# Swapping side chains on a minibinder for a cysteine hydrolase

Our target is a cysteine hydrolase from Pseudoxanthomonas.

Target sequence: MDPRIDAKTALIIVDIFNPFDFPGAQALWRRTLDIAPNLRALIAAFVRAEAPIVYANDDICHGCATVEALIGAARRRSPWSDTLLTRLAPLPPGQVVLKDAHSGFRRTALSERLRGQGIERVVVSGIATDLCVLATAIDASAEDYDVWIPADATQAEDDAKHARAIRILEASFKLSTDPWCADAGDDAPGQT

Starting binder: MKKLKYLKDPKIYFKNKKKIDKLFEKILEIVDKLEEDNGDPDSPRKIKLKKKFKKIYYKIFYV

Predicted structure:
């Protein structure tokens, strides 16, 4: 049981159902593959905790708000999407919030759904650190959630864009960006 | 109306990439000034900096 996940904590996963069809997309895709093991570890922890998982994703599926529809839509768009989603598989069922802005909170029911489940703390992950993840985390803070953005479970198209977003979150919003996997439990204390 | 359309649209993002990067440079300058100022968080200077931050941030993300 992961002590970092309590009854009031949910995971928000931003834009992992991604067509990768913009300038810089290949770099973002490659760097997202690098953190896929960390994303899987984070997701697995929430599945084991039976804690809520919300996929906050651009509407790439014309209003069909299921994980299956998002997987299908993203895979049909490019082999980069297929590779990423295969690397992340299996993706658990979860709530889907379709968005038309960078932030998963803007003009959506995300906060109402989270509050309705008694959620007071969110862990925000996904892509891109400097765009949709940044905007989602800032809005979550403005909605008075406790917010953690594990820096090893999010990625941008380059290090400079990633680092600038992390710095804004830490310095301006005082949000934790401690990595998820560096704190993964080692329950063999005192062997060294 | 001078709006940045949603930046996640590849055509809009590409057209505005240089403008977006300049706006983030201005944000980082403000973050630098706020981090280096250990004074009163409610000083007139800090309040003005935070307002400028919000104005630039909204240009990036809200159309």
């Amino acid at each position: 049981m992961d002590p970092r996940i309590d009854a009031k904590t949910a995971l928000i996963i931003v834009d992992i159902f991604n067509p990768f069809d913009f300038p810089g997309a290949q770099a973002l895709w490659r760097r997202t593959l690098d953190i896929a093991p960390n994303l899987r570890a984070l997701i697995a922890a929430f599945v084991r905790a039976e804690a809520p998982i919300v996929y906050a994703n651009d509407d790439i599926c014309h209003g069909c708000a299921t994980v299956e529809a998002l997987i299908g839509a993203a895979r049909r768009r490019s082999p980069w999407s297929d590779t990423l989603l295969t690397r992340l598989a299996p993706l658990p069922p979860g709530q889907v919030v379709l968005k038309d802005a960078h932030s998963g909170f803007r003009r959506t029911a995300l906060s109402e759904r989270l509050r309705g489940q008694g959620i007071e703390r969110v862990v925000v992950s996904g892509i891109a650190t400097d765009l949709c993840v940044l905007a989602t985390a800032i809005d979550a803070s403005a909605e008075d959630y406790d917010v953690w953005i594990p820096a090893d479970a999010t990625q941008a198209e380059d290090d400079a864009k990633h680092a600038r977003a992390i710095r804004i979150l830490e310095a301006s919003f005082k949000l934790s960006t401690d990595p998820w996997c560096a704190d993964a439990g080692d329950d063999a204390p005192g062997q060294t | 109306m001078k709006k940045l359309k949603y930046l996640k649209d590849p055509k809009i993002y590409f057209k505005n990439k240089k403008k977006i990067d300049k706006l983030f440079e201005k944000i980082l300058e403000i973050v630098d000034k706020l981090e280096e100022d250990n004074g009163d968080p409610d000083s007139p200077r800090k309040i003005k900096l935070k307002k400028k931050f919000k104005k630039i941030y909204y240009k990036i993300f809200y159309v």

Every structure and binding effect here is a computed prediction; nothing has been measured.

## Arginine in place of Lys17

We begin in the binder's first helix, where Lys17 sits near another positive charge, the target's Lys161. The swap is predicted to boost binding, so we keep it. Arginine grazes target Glu157, and easing the repulsion may be what helps.

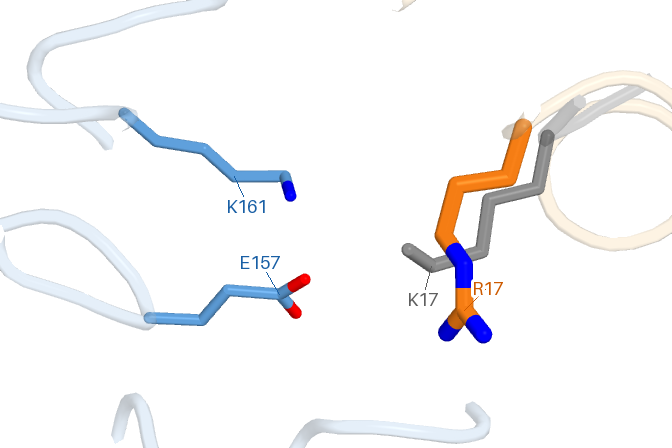
Arginine (orange) in place of Lys17 (gray), with target Glu157 and Lys161 (blue). Only one of the repeated predictions is pictured each time, with dashes for its possible hydrogen bonds; the text counts only contacts that most of the models share.

## Tyrosine in place of Met1, serine in place of Asp21, isoleucine in place of Val31

Binder Met1 brushes target Arg107, Asp21 forms salt bridges with target Lys161 and Arg164, and Val31 skims the target helix carrying Ala171. Predicted engagement wanes sharply. No reliable pose emerges, though serine cannot replace Asp21's charge, a plausible cost.

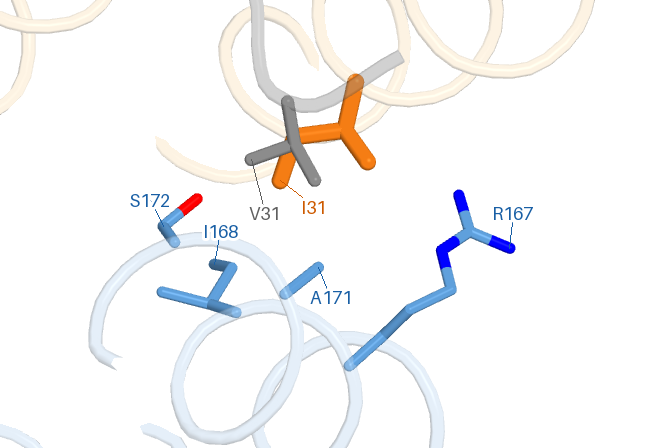
Isoleucine in place of Val31, with target Arg167, Ile168, Ala171 and Ser172.

## Histidine in place of Val31, glutamine in place of Asp32, tryptophan in place of Tyr57

Beside the lightly engaged Val31, binder Asp32 pairs with target Arg167; in the second helix, Tyr57 rests on target Ile138. Bearing these swaps, the binder is expected to bind far less strongly. Without a trustworthy structure, we can only suspect lost charge or added bulk.

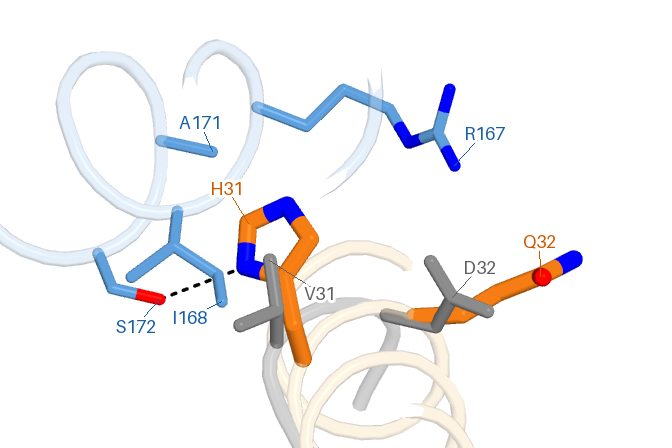
Histidine and glutamine in place of Val31 and Asp32, with target Arg167, Ile168, Ala171 and Ser172.

## Glutamine in place of Leu4, arginine in place of Asp32, asparagine in place of Glu35

Binder Leu4 lies against target Arg106, while both acids pair with target Arg167. This design probably binds much more weakly, the prediction says. Its placement is uncertain, but trading two attractions for a possible repulsion could explain that.

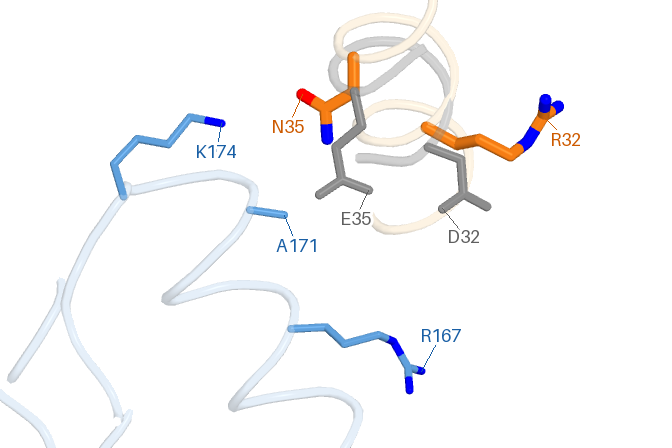
Arginine and asparagine in place of Asp32 and Glu35, with target Arg167, Ala171 and Lys174.

## Histidine in place of Lys8, lysine in place of Phe14, isoleucine in place of Leu28

In the binder's opening loop, Lys8 pairs with target Asp58 but sits near target Lys99. Phe14 meets target Pro23, and Leu28 meets target Arg164, Arg167 and Ile168. The computed verdict: probably a better binder, and we carry all three forward.

His8 holds no steady contact, Lys14 grazes Pro23, and Ile28 retains Arg164 and Ile168. Binder Tyr13 gains target Phe22, Pro23 and Glu157, which may contribute, but we cannot credit any single swap.

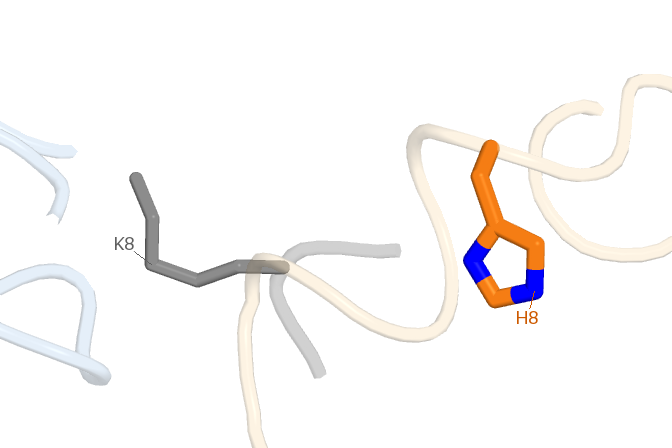
Histidine in place of Lys8, with the old binder laid onto the new pose.

## Alanine in place of Val31

Binder Val31 only brushes target Arg167, Ala171 and Ser172. Should we make this swap, predicted recognition deteriorates badly. No dependable pose remains, and such light contacts hardly explain so large a loss.

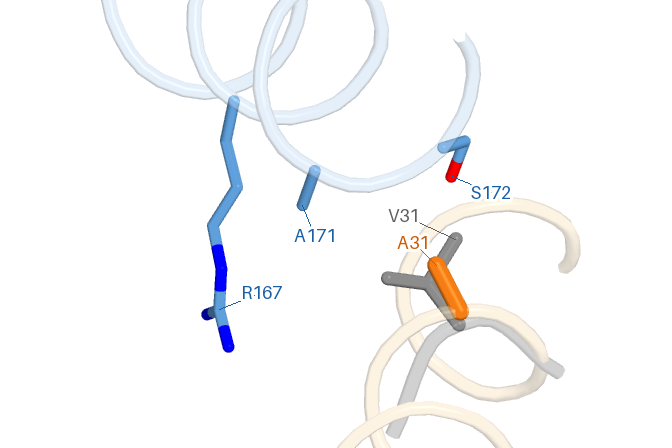
Alanine in place of Val31, with target Arg167, Ala171 and Ser172.

## Leucine in place of Phe24 and of Ile27, alanine in place of Val31

Along with Val31, we change binder Phe24, which lies against target Leu134, Arg164 and Ile168, and Ile27, which shares Ile168. Made in the best design so far, these swaps greatly impair modelled binding. Leu24 retains only Arg164, while Leu27 keeps Ile168. Alanine, already costly alone, is a reasonable suspect.

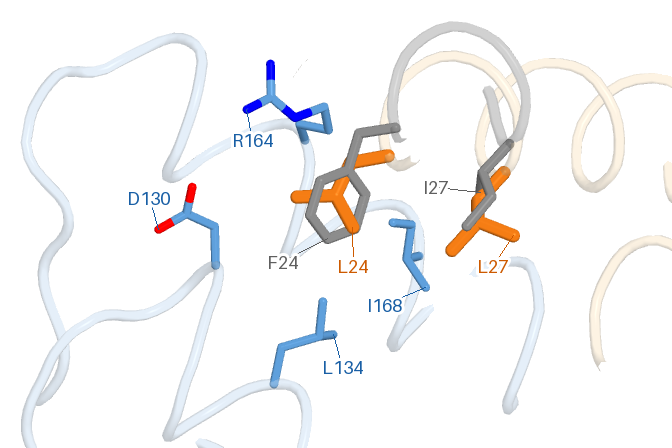
Leucines in place of Phe24 and Ile27, with target Leu134, Arg164 and Ile168.

## Valine in place of Leu7, alanine in place of Lys15, leucine in place of Phe24

Binder Leu7 grazes target Asp21, Phe22 and Asp58, Lys15 has no steady partner, and Phe24 sits as before. Predicted engagement intensifies, and all three swaps stay.

Val7 and Ala15 make no lasting contact, and Leu24 again keeps only target Arg164. The gain may come from the loop, where binder Tyr6 picks up target Lys99 and Cys132, and His8 meets target Asp58.

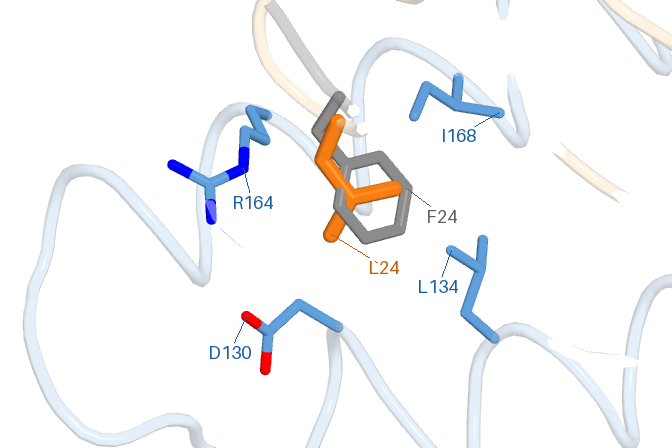
Leucine in place of Phe24, with target Asp130, Leu134, Arg164 and Ile168.

## Alanine in place of Val31, on the updated binder

Val31 still skims target Arg167, Ala171 and Ser172. With alanine there, the binder is predicted to bind less strongly. Ala31 reaches only Ser172, and binder Glu35 loses its bridge to Arg167, so valine may help seat this stretch of helix.

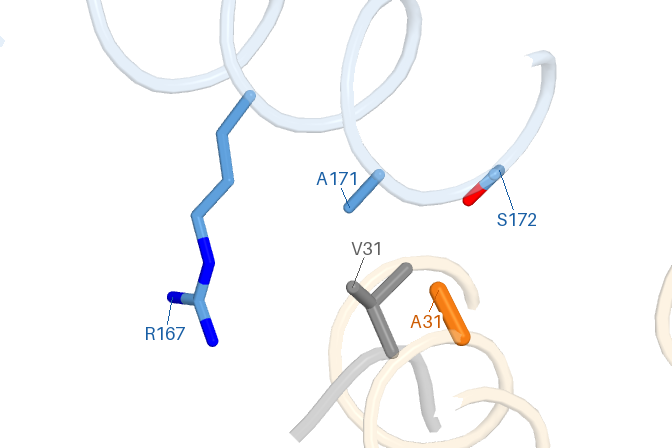
Alanine in place of Val31, with target Arg167, Ala171 and Ser172.

## Lysine in place of Val7, alanine in place of Val31, aspartate in place of Asn38

Unlike Val31, the binder's loop residues Val7 and Asn38 have no regular target partner. We expect this design to bind far less strongly. Lys7 bridges to target Asp58, but binder His8 loses its hydrogen bond there and Tyr6 loses some packing. That disturbance may add to alanine's cost.

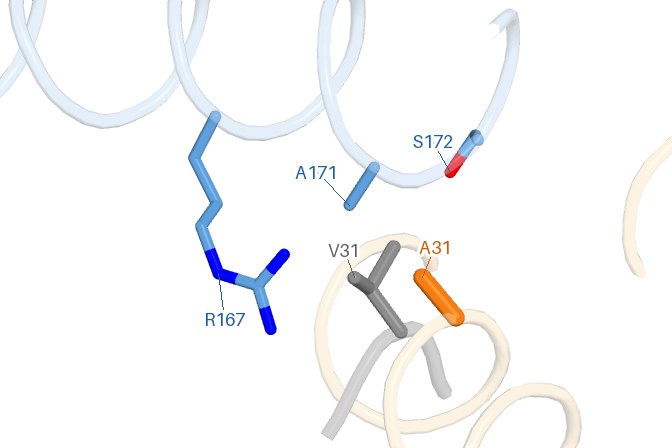
Alanine in place of Val31, with target Arg167, Ala171 and Ser172.

## Lysine in place of Val7, alanine in place of Val31, glutamine in place of Asp40

The third swap now falls on binder Asp40, another loop residue without steady contact. The prediction reads: probably a much worse binder. Lys7 finds no partner, and binder His8 lets go of target Asp58, again suggesting an unsettled loop.

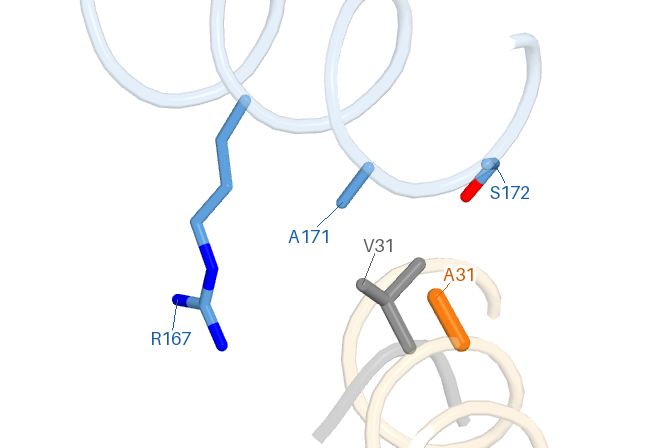
Alanine in place of Val31, with target Arg167, Ala171 and Ser172.

## Leucine in place of Lys3 and of Ile28, alanine in place of Val31

Binder Lys3 has no stable contact, while Ile28, a turn from Val31, lies against target Arg164, Arg167 and Ile168. Should we make these swaps, predicted recognition continues about unaltered, and we don't adopt them. Leu28 keeps those partners, and binder Glu35 and Phe53 gain packing, perhaps offsetting alanine.

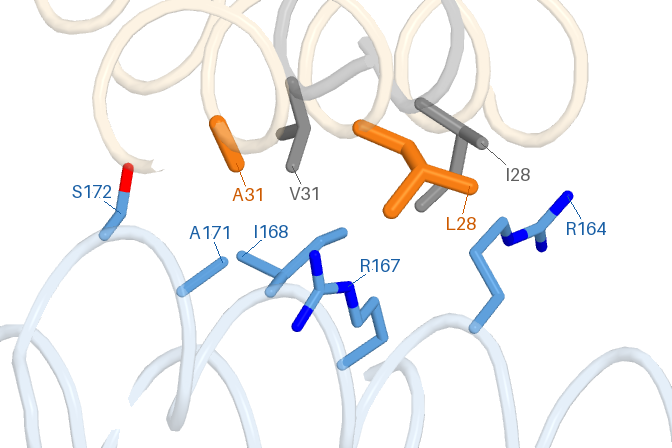
Leucine and alanine in place of Ile28 and Val31, with target Arg164, Arg167, Ile168, Ala171 and Ser172.

## Leucine in place of Ile28, alanine in place of Val31, phenylalanine in place of Tyr57

We repeat those first-helix swaps and change binder Tyr57, which rests on target Ile138. Together they impair predicted binding. Phe57 touches target Ala135 and Ile138, but lacks the hydroxyl with which tyrosine presumably bonds to Ala135's backbone in the previous design.

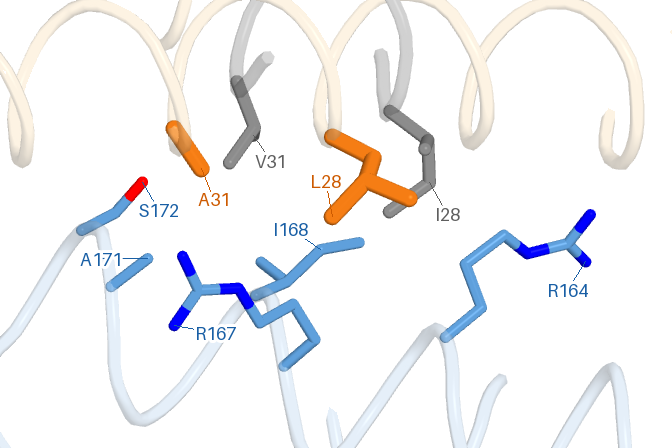
Leucine and alanine in place of Ile28 and Val31, with target Arg164, Arg167, Ile168, Ala171 and Ser172.

## Phenylalanine in place of Tyr57

Now we change only the binder's ring against target Ile138. Computed engagement wanes. Phenylalanine keeps that contact, so the hydroxyl seems to matter, although the contacts here don't show why.

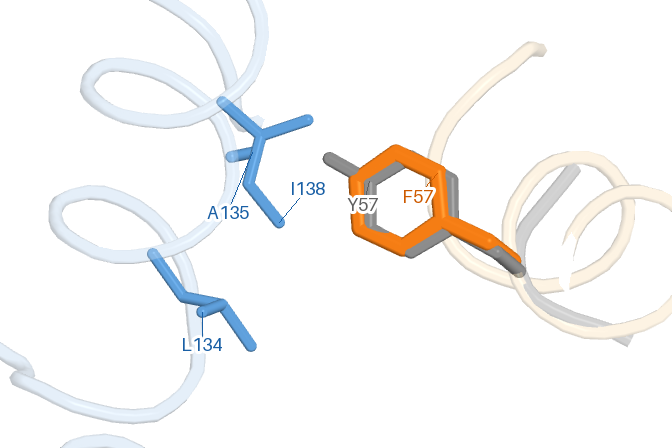
Phenylalanine in place of Tyr57, with target Leu134, Ala135 and Ile138.

## Tryptophan in place of Glu35

Binder Glu35 forms a salt bridge with target Arg167. Carrying tryptophan, the binder is expected to bind less strongly. The ring merely brushes Arg167, probably a poor exchange for a charge pair.

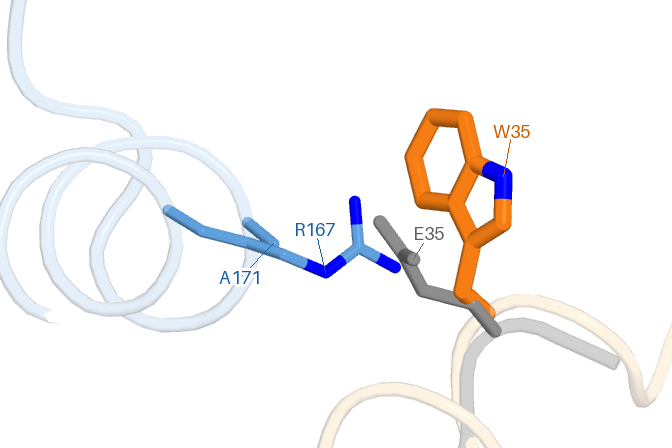
Tryptophan in place of Glu35, with target Arg167 and Ala171.

## What this target wants

Our best design, predicted to bind far better than the start, carries Val7, His8, Lys14, Ala15, Arg17, Leu24 and Ile28.

Final binder: MKKLKYVHDPKIYKANRKKIDKLLEKIIEIVDKLEEDNGDPDSPRKIKLKKKFKKIYYKIFYV

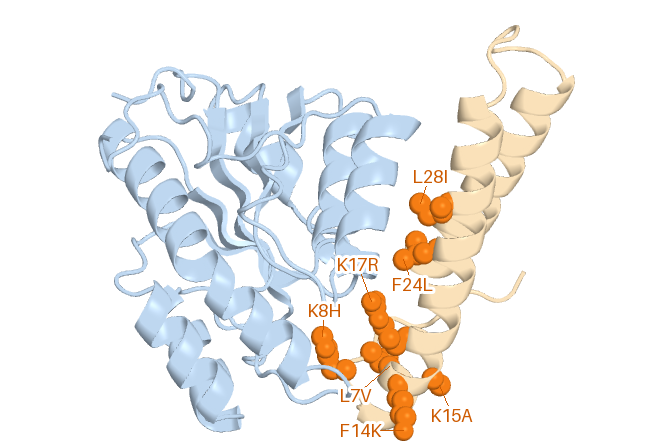
The final complex, target pale blue and binder pale orange, with changed side chains as orange spheres.

The predictions favor a first helix with acids facing the target's positive charges: binder Asp21 toward Lys161 and Arg164, and Asp32 and Glu35 toward Arg167. They prefer arginine to lysine at position 17, where it ultimately pairs with target Asp130. Aliphatic side chains at 24, 27 and 28 cover target Arg164 and Ile168.

Aromatics carry much of the remaining modelled interface, though most were never varied: binder Tyr6 near target Asp58 and His102, Tyr13 on target Phe22 and Pro23, Phe53 on target Phe173, Phe61 on target Leu131 and Leu134, and Tyr62 on target Arg106.

Finally, the predictions favor keeping tyrosine at 57 and valine at 31, where alanine breaks even only alongside leucines at 3 and 28. They argue against removing the acids or loosening binder His8's hold on target Asp58.